Target, an antibiotic biosynthesis monooxygenase from Streptomyces sp. GS7: MQVMVRYTFRPERVDESVALLHAVHADLERARPRGQRYETCRLDGSGSFPALITSDGDPVAAPHHQLASFHRYLAALSEVCSEQPVATCVDEVGSYRPWETWA

Starting binder, a 121-residue nanobody (VHH): QVQLVESGGGLVQAGGSLRLSCAASGFTYSIISMRWYRQAPGKEREWVAAILTRNGKTYYADSVKGRFTISRDNAKNTVYLQMNSLKPEDTAVYYCNVTEMDPGYRLSGYWGQGTQVTVSA

Structure prediction before any mutation:
Amino acid sequence: MQVMVRYTFRPERVDESVALLHAVHADLERARPRGQRYETCRLDGSGSFPALITSDGDPVAAPHHQLASFHRYLAALSEVCSEQPVATCVDEVGSYRPWETWA
Amino acid sequence: QVQLVESGGGLVQAGGSLRLSCAASGFTYSIISMRWYRQAPGKEREWVAAILTRNGKTYYADSVKGRFTISRDNAKNTVYLQMNSLKPEDTAVYYCNVTEMDPGYRLSGYWGQGTQVTVSA
Repeated sequence: MQVMVRYTFRPERVDESVALLHAVHADLERARPRGQRYETCRLDGSGSFPALITSDGDPVAAPHHQLASFHRYLAALSEVCSEQPVATCVDEVGSYRPWETWA
Repeated sequence: QVQLVESGGGLVQAGGSLRLSCAASGFTYSIISMRWYRQAPGKEREWVAAILTRNGKTYYADSVKGRFTISRDNAKNTVYLQMNSLKPEDTAVYYCNVTEMDPGYRLSGYWGQGTQVTVSA
């Protein structure tokens, strides 16, 4: 199951928000939760950051909810966002990762 | 209007217990998660525990695992934090945070005013 969550940050809070997201992704790399993908991108240098979250199990119980860094990011959202985050269920149409061995 | 009212804080000796409550009212849409944070003087606010309302799953910071229990009353939109085996390092203002999701899947977070917990040696 996949969910896309679009975060939109105030321009002056982007650097702070990126630092919070880096901490989340660093903890994901350390914990290496099974059955989950978590990708965050920035649209075209804007304040808009879609996150694509894939889970092979219950998305509500997805492993990233264990991370203190994720909850620290959530706590900041009311101050750093210029728009409410929007969560959308999505279907994967295709996936390709050519330049590294995925294991 | 949205209100979050924390209660149950106080002064307690090390090894003691307290039960915090956060009563949530005035929400129009679904509450999807409830969380406790704490902030000690001179420190950043830190996450303590979370409960997801859809399936009741709970999560805890490592510093409180086995000592604290988060729970909710499904009928009242009230979240609790049972704090056992309290230590002086648990001294902080404890804040409730609630996430609401509207029919357009927009997420809003709300904070309570906080309740003081002081644990003496």

Residues are numbered sequentially along each chain, not by an antibody scheme. All structures and binding outcomes here were computed, and none was measured.

The site combined a largely helical stretch of the target, from D58 to S78, with a loop and strand from Q84 to C89. The binder's CDR2 lay against target D58, V60, H65 and Q66. Binder R35 in CDR1 and the framework residues Y37, W47 and W111 covered target A68, H71, L74 and A75, while CDR3 ran alongside target Q84 to A87.

## Mutant 1: Y105E

Binder Y105, in CDR3, packed against target A87 and shared a backbone hydrogen bond with it. With Y105E, predicted binding dropped sharply, and no reliable complex emerged. Glutamate could have made the same backbone bond, so the likely problem was placing a negative charge against a small nonpolar residue.

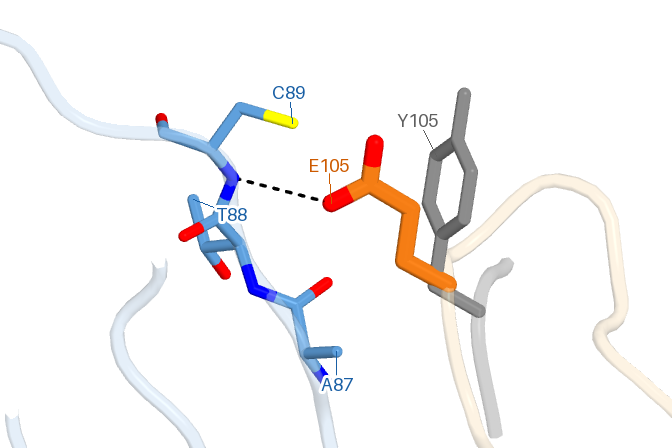
Y105E near target A87, T88 and C89, with the old side chain in gray, the new one in orange and target residues in blue. Only one of the repeated predictions is pictured each time, with dashes for its possible hydrogen bonds; only those that persist from model to model count as bonds in the text.

## Mutant 2: Y105L

Y105L replaced the same tyrosine over target A87 with a smaller, aliphatic residue. Predicted binding was essentially unchanged, and the starting design remained the best. Leucine kept both the backbone bond and the packing, and binder W47 gained contact with target Q66. The aromatic ring appeared dispensable.

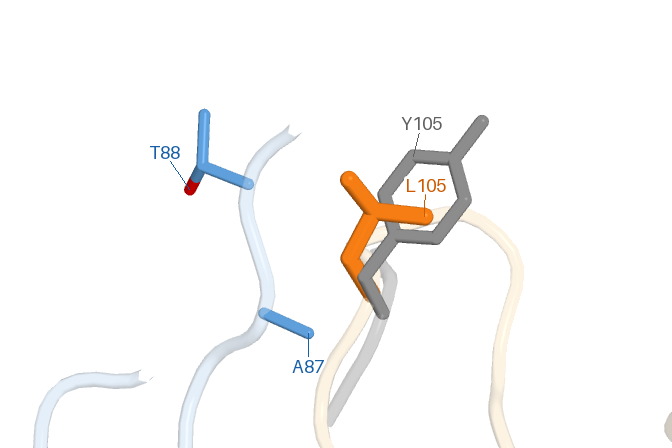
Y105L beside target A87 and T88.

## Mutant 3: R35G

Binder R35 rested against H71 and L74 on the target helix. The R35G mutant was predicted to fall far short of the best design so far, and it could not be placed on the target with confidence. Removing the long side chain probably left a gap against the helix, and glycine may also have loosened the binder's own strand.

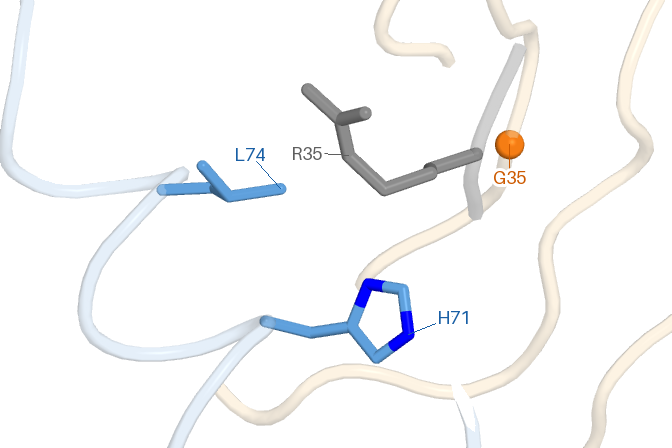
R35G, overlaid on the earlier design's pose, with target H71 and L74.

## Mutant 4: N55R and Y105Q

Binder N55, in CDR2, only grazed target D58 and A61, while Y105 lay on target A87. Together, N55R and Y105Q improved the predicted affinity, and this became the best design so far.

R55 formed a salt bridge with target D58 as binder R54 lost its own. Q105 kept the backbone bond and packing at A87. Arginine may have reached the aspartate more comfortably from position 55, but neither mutation was tested alone. Since glutamine is nearly the shape of glutamate, its tolerance supported charge as the trouble with Y105E.

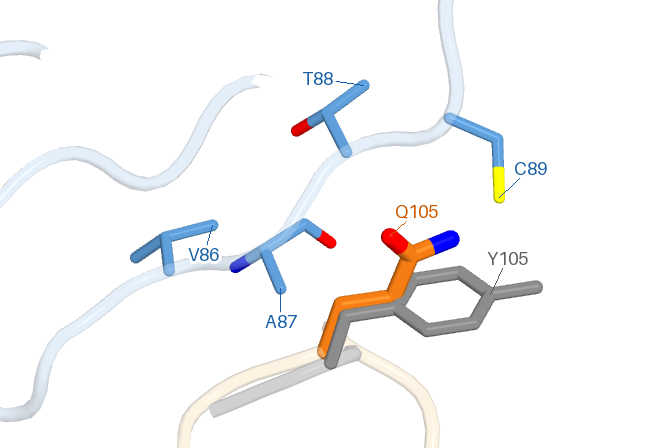
Y105Q beside target V86, A87, T88 and C89.

## Mutant 5: R54G and Y59F

Binder R54 now only brushed target V60. Binder Y59 packed on target H65 and Q66 and hydrogen-bonded to the backbone of A61. R54G with Y59F left the binder no more or less sticky in the prediction, and the pair was not kept.

G54 still grazed V60, and F59 packed on A61, H65 and Q66 without the hydrogen bond. Unless the mutations offset each other, the ring at 59 mattered more than its hydroxyl, and R54 contributed little.

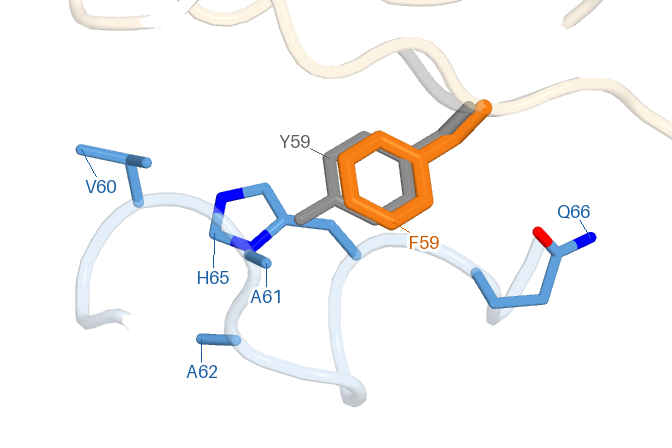
Y59F among target V60, A61, A62, H65 and Q66.

## Mutant 6: R35H and Y59L

In the best design so far, binder R35 packed on and hydrogen-bonded to target H71, and Y59 contacted target A61, H65 and Q66. With R35H and Y59L, computed binding fell steeply, leaving no dependable pose. Histidine lacks arginine's reach and leucine lacks tyrosine's flat face, so either could have been responsible.

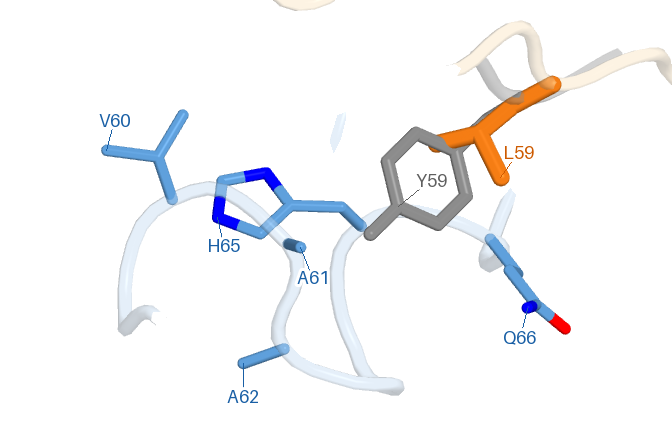
Y59L with target V60, A61, A62, H65 and Q66.

## Mutant 7: L52F

Binder L52, in CDR2, packed against target V60 and H65. Carrying L52F, the binder showed improved predicted binding and became the best design so far.

F52 kept both contacts and also reached target A61. Binder Y59 gained a hydrogen bond to the backbone of target A62 and packing on P63. The larger ring probably filled this partly nonpolar patch better and helped seat the neighboring tyrosine.

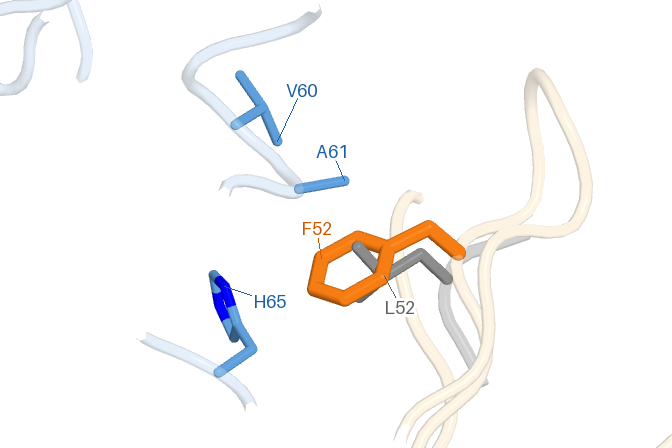
L52F against target V60, A61 and H65.

## Mutant 8: L107D and S108D

In CDR3, binder L107 packed on target P85 and shared a backbone hydrogen bond with it, while S108 hydrogen-bonded to target Q84. The mutant with L107D and S108D was predicted to underperform the best design so far by a wide margin, with no credible complex. Adjacent carboxylates would be costly to bury, and one replaced a hydrophobic contact, though this mutant could not separate their effects.

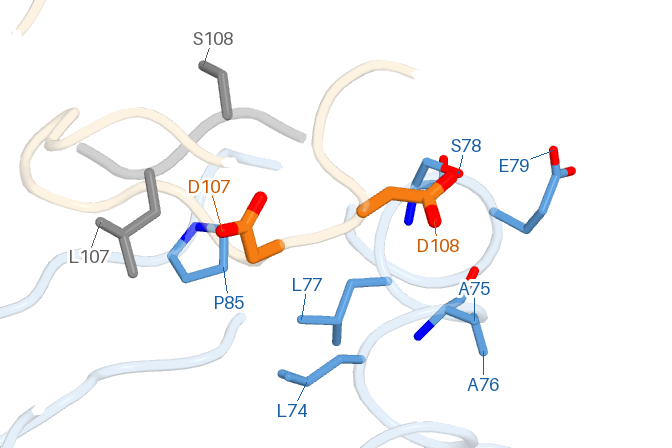
L107D and S108D, overlaid on the earlier design's pose, with target L74 to E79 and P85.

## Mutant 9: L107R

L107R put a long, positive side chain where the binder's leucine had met target P85. The predicted affinity was severely compromised, and the binder had no well-defined placement. The position probably needed a compact nonpolar residue, whereas arginine added both length and charge.

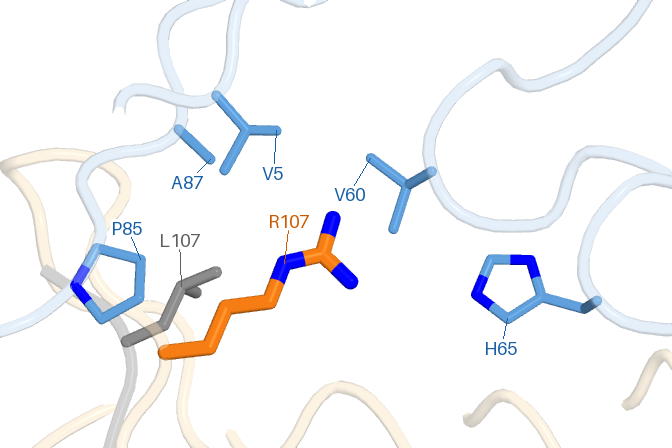
L107R, overlaid on the earlier design's pose, with target V5, V60, H65, P85 and A87.

## Mutant 10: Y59L

Binder Y59 now hydrogen-bonded to the backbone of target A61 and A62 and packed on A61, P63, H65 and Q66. Y59L alone made the binder far less sticky in the model, with no trustworthy pose. Because phenylalanine had been tolerated, loss of the ring was the likelier cause than loss of the hydroxyl. Y59L might also have explained mutant 6, leaving the effect of R35H unknown.

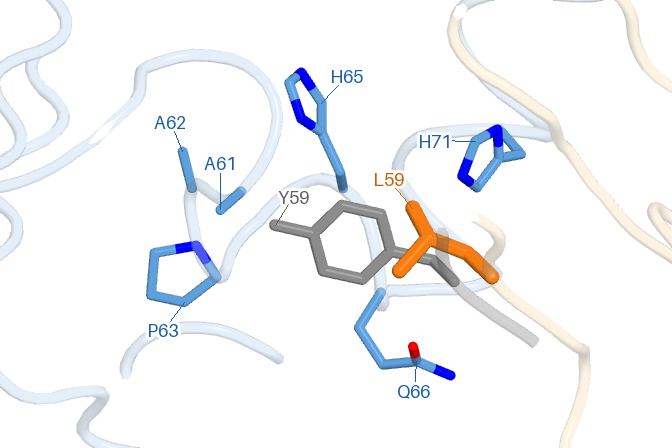
Y59L with target A61, A62, P63, H65, Q66 and H71.

## Mutant 11: Y59W

Y59W placed a larger aromatic group where the binder's tyrosine met target A61 to Q66. Predicted binding went down, though less than with leucine, and tyrosine was retained. W59 packed on target P63, H65 and Q66 but lost the A61 contact and both hydrogen bonds. The indole seemed to preserve some packing while fitting less well than a six-membered ring.

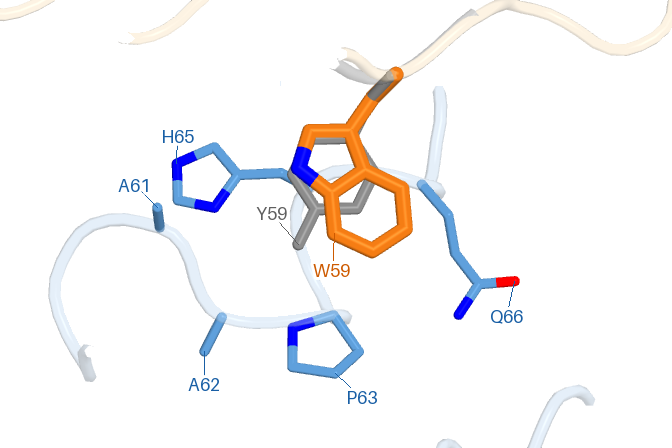
Y59W beside target A61, A62, P63, H65 and Q66.

## Mutant 12: Y59E

Y59E exchanged the same ring, packed on target P63, H65 and Q66, for an acidic side chain. The binder was heavily impaired in predicted binding, and no convincing complex formed. Glutamate offered no flat packing surface and, unlike tyrosine, could not normally donate a hydrogen bond to a backbone carbonyl.

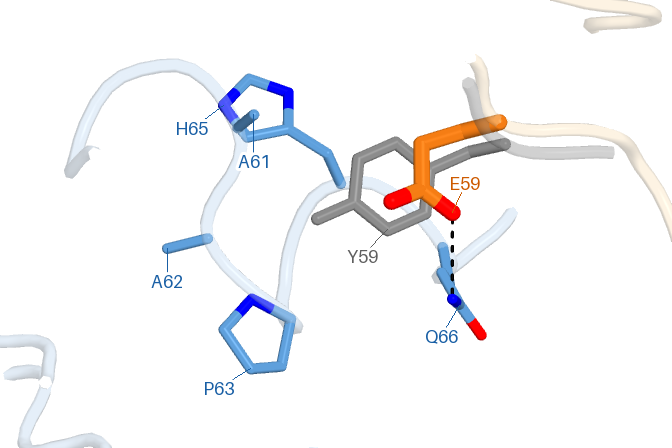
Y59E beside target A61, A62, P63, H65 and Q66.

## Mutant 13: S108D

S108D, this time alone, replaced the binder serine that hydrogen-bonded to target Q84. The mutant was predicted to bind far more weakly than the best design so far and lacked a reliable pose. Aspartate may have been too costly to desolvate, or repelled by target E79 nearby. This mutation could have accounted for mutant 8 without any contribution from L107D.

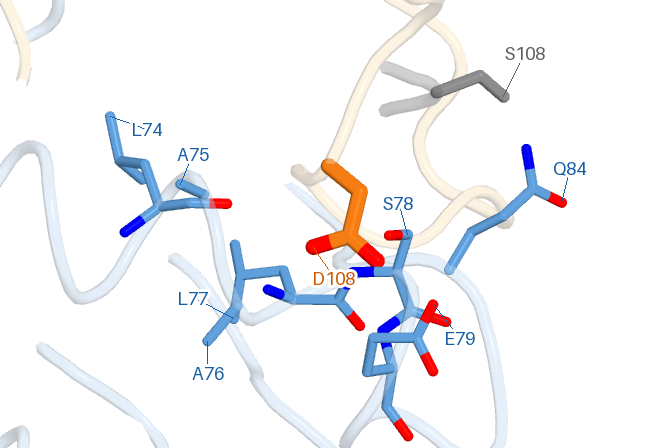
S108D, overlaid on the earlier design's pose, with target L74 to E79 and Q84.

## Mutant 14: S108T

S108T added a methyl group to the binder's hydrogen-bonding partner for target Q84. The predicted affinity was conserved, and serine stayed in the best design so far. T108 kept the bond to Q84, suggesting that a small, neutral hydroxyl residue was sufficient.

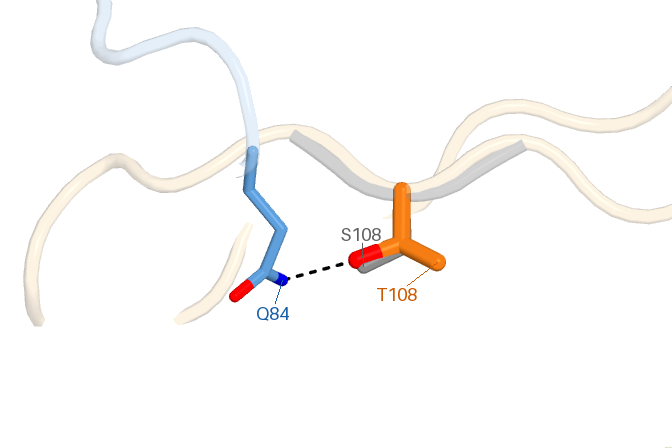
S108T next to target Q84.

## Mutant 15: K57V

Binder K57, in CDR2, packed on target A61. K57V made the binder stickier in the prediction and was carried into a new best design so far.

V57 packed on target V60 instead. Binder F52 and Y59 both lost contact with A61, and Y59 gained a hydrogen bond to the backbone of V60. Pairing two valines probably suited this nonpolar spot better than a flexible, charged lysine did, although the rearranged neighbors may have contributed.

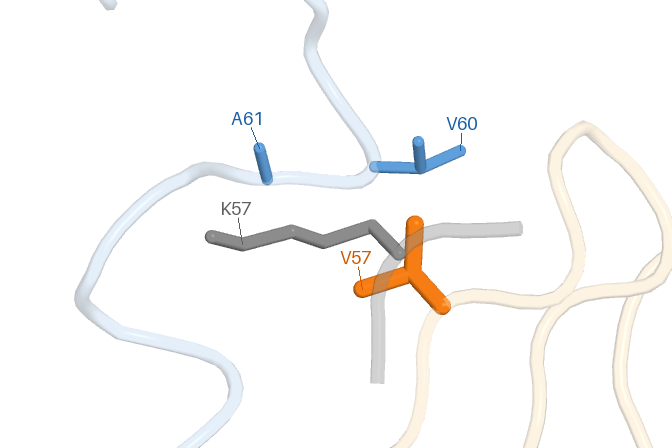
K57V with target V60 and A61.

## Mutant 16: L107Y

L107Y substituted an aromatic ring for the binder leucine that packed on target P85. Predicted binding dropped sharply, and the mutation was not kept.

Y107 retained the backbone bond to P85 but packed on target A87 instead, while binder R106 gained contact with target V86. These contacts did not fully explain so large a loss. Together with L107R, the result suggested that larger side chains fitted poorly against the proline.

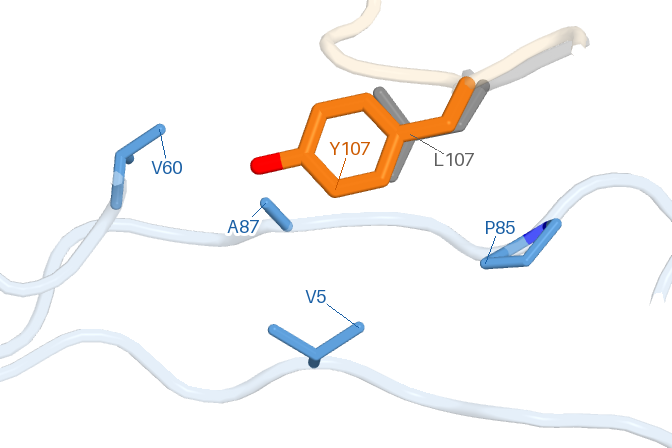
L107Y with target V5, V60, P85 and A87.

## The final design

Mutant 15 was the best overall, carrying L52F, N55R, K57V and Y105Q. It was predicted to bind far better than the starting design, with a confidently modelled interface.

Final sequence: QVQLVESGGGLVQAGGSLRLSCAASGFTYSIISMRWYRQAPGKEREWVAAIFTRRGVTYYADSVKGRFTISRDNAKNTVYLQMNSLKPEDTAVYYCNVTEMDPGQRLSGYWGQGTQVTVSA

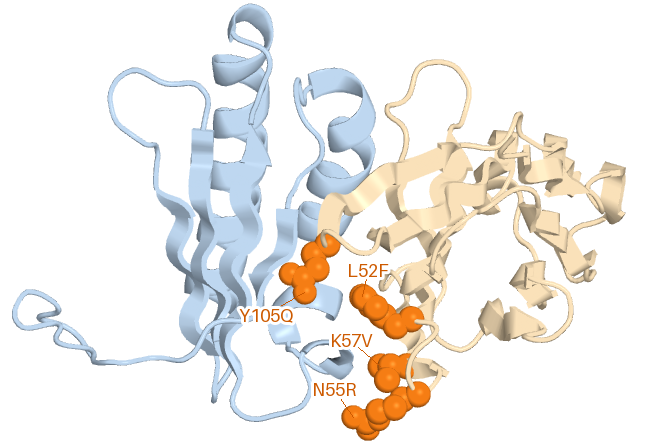
The final complex, with the target in pale blue, the binder in pale orange and side chains that differ from the start as orange spheres.

## What the predictions favored

Around target V60, H65 and Q66, the predictions favored nonpolar and aromatic packing from CDR2: phenylalanine at binder 52, valine at 57 and tyrosine at 59. Phenylalanine at 59 was tolerated alongside R54G, whereas tryptophan was worse and leucine and glutamate far worse. Binder R54 and R55 both formed salt bridges with target D58 in the final model, though R54 appeared dispensable earlier and the value of R55 was never isolated.

Against the helix around target H71, arginine at binder 35 was strongly preferred to glycine. Binder Y37, W47 and W111 also covered this helix, and E44 paired with target R72, but none of these was varied.

Along target Q84 to A87, the favored CDR3 combined backbone hydrogen bonds with an uncharged residue at binder 105, leucine at 107, and serine or threonine at 108. The predictions argued against acidic residues at 59, 105 and 108, and against arginine or tyrosine at 107.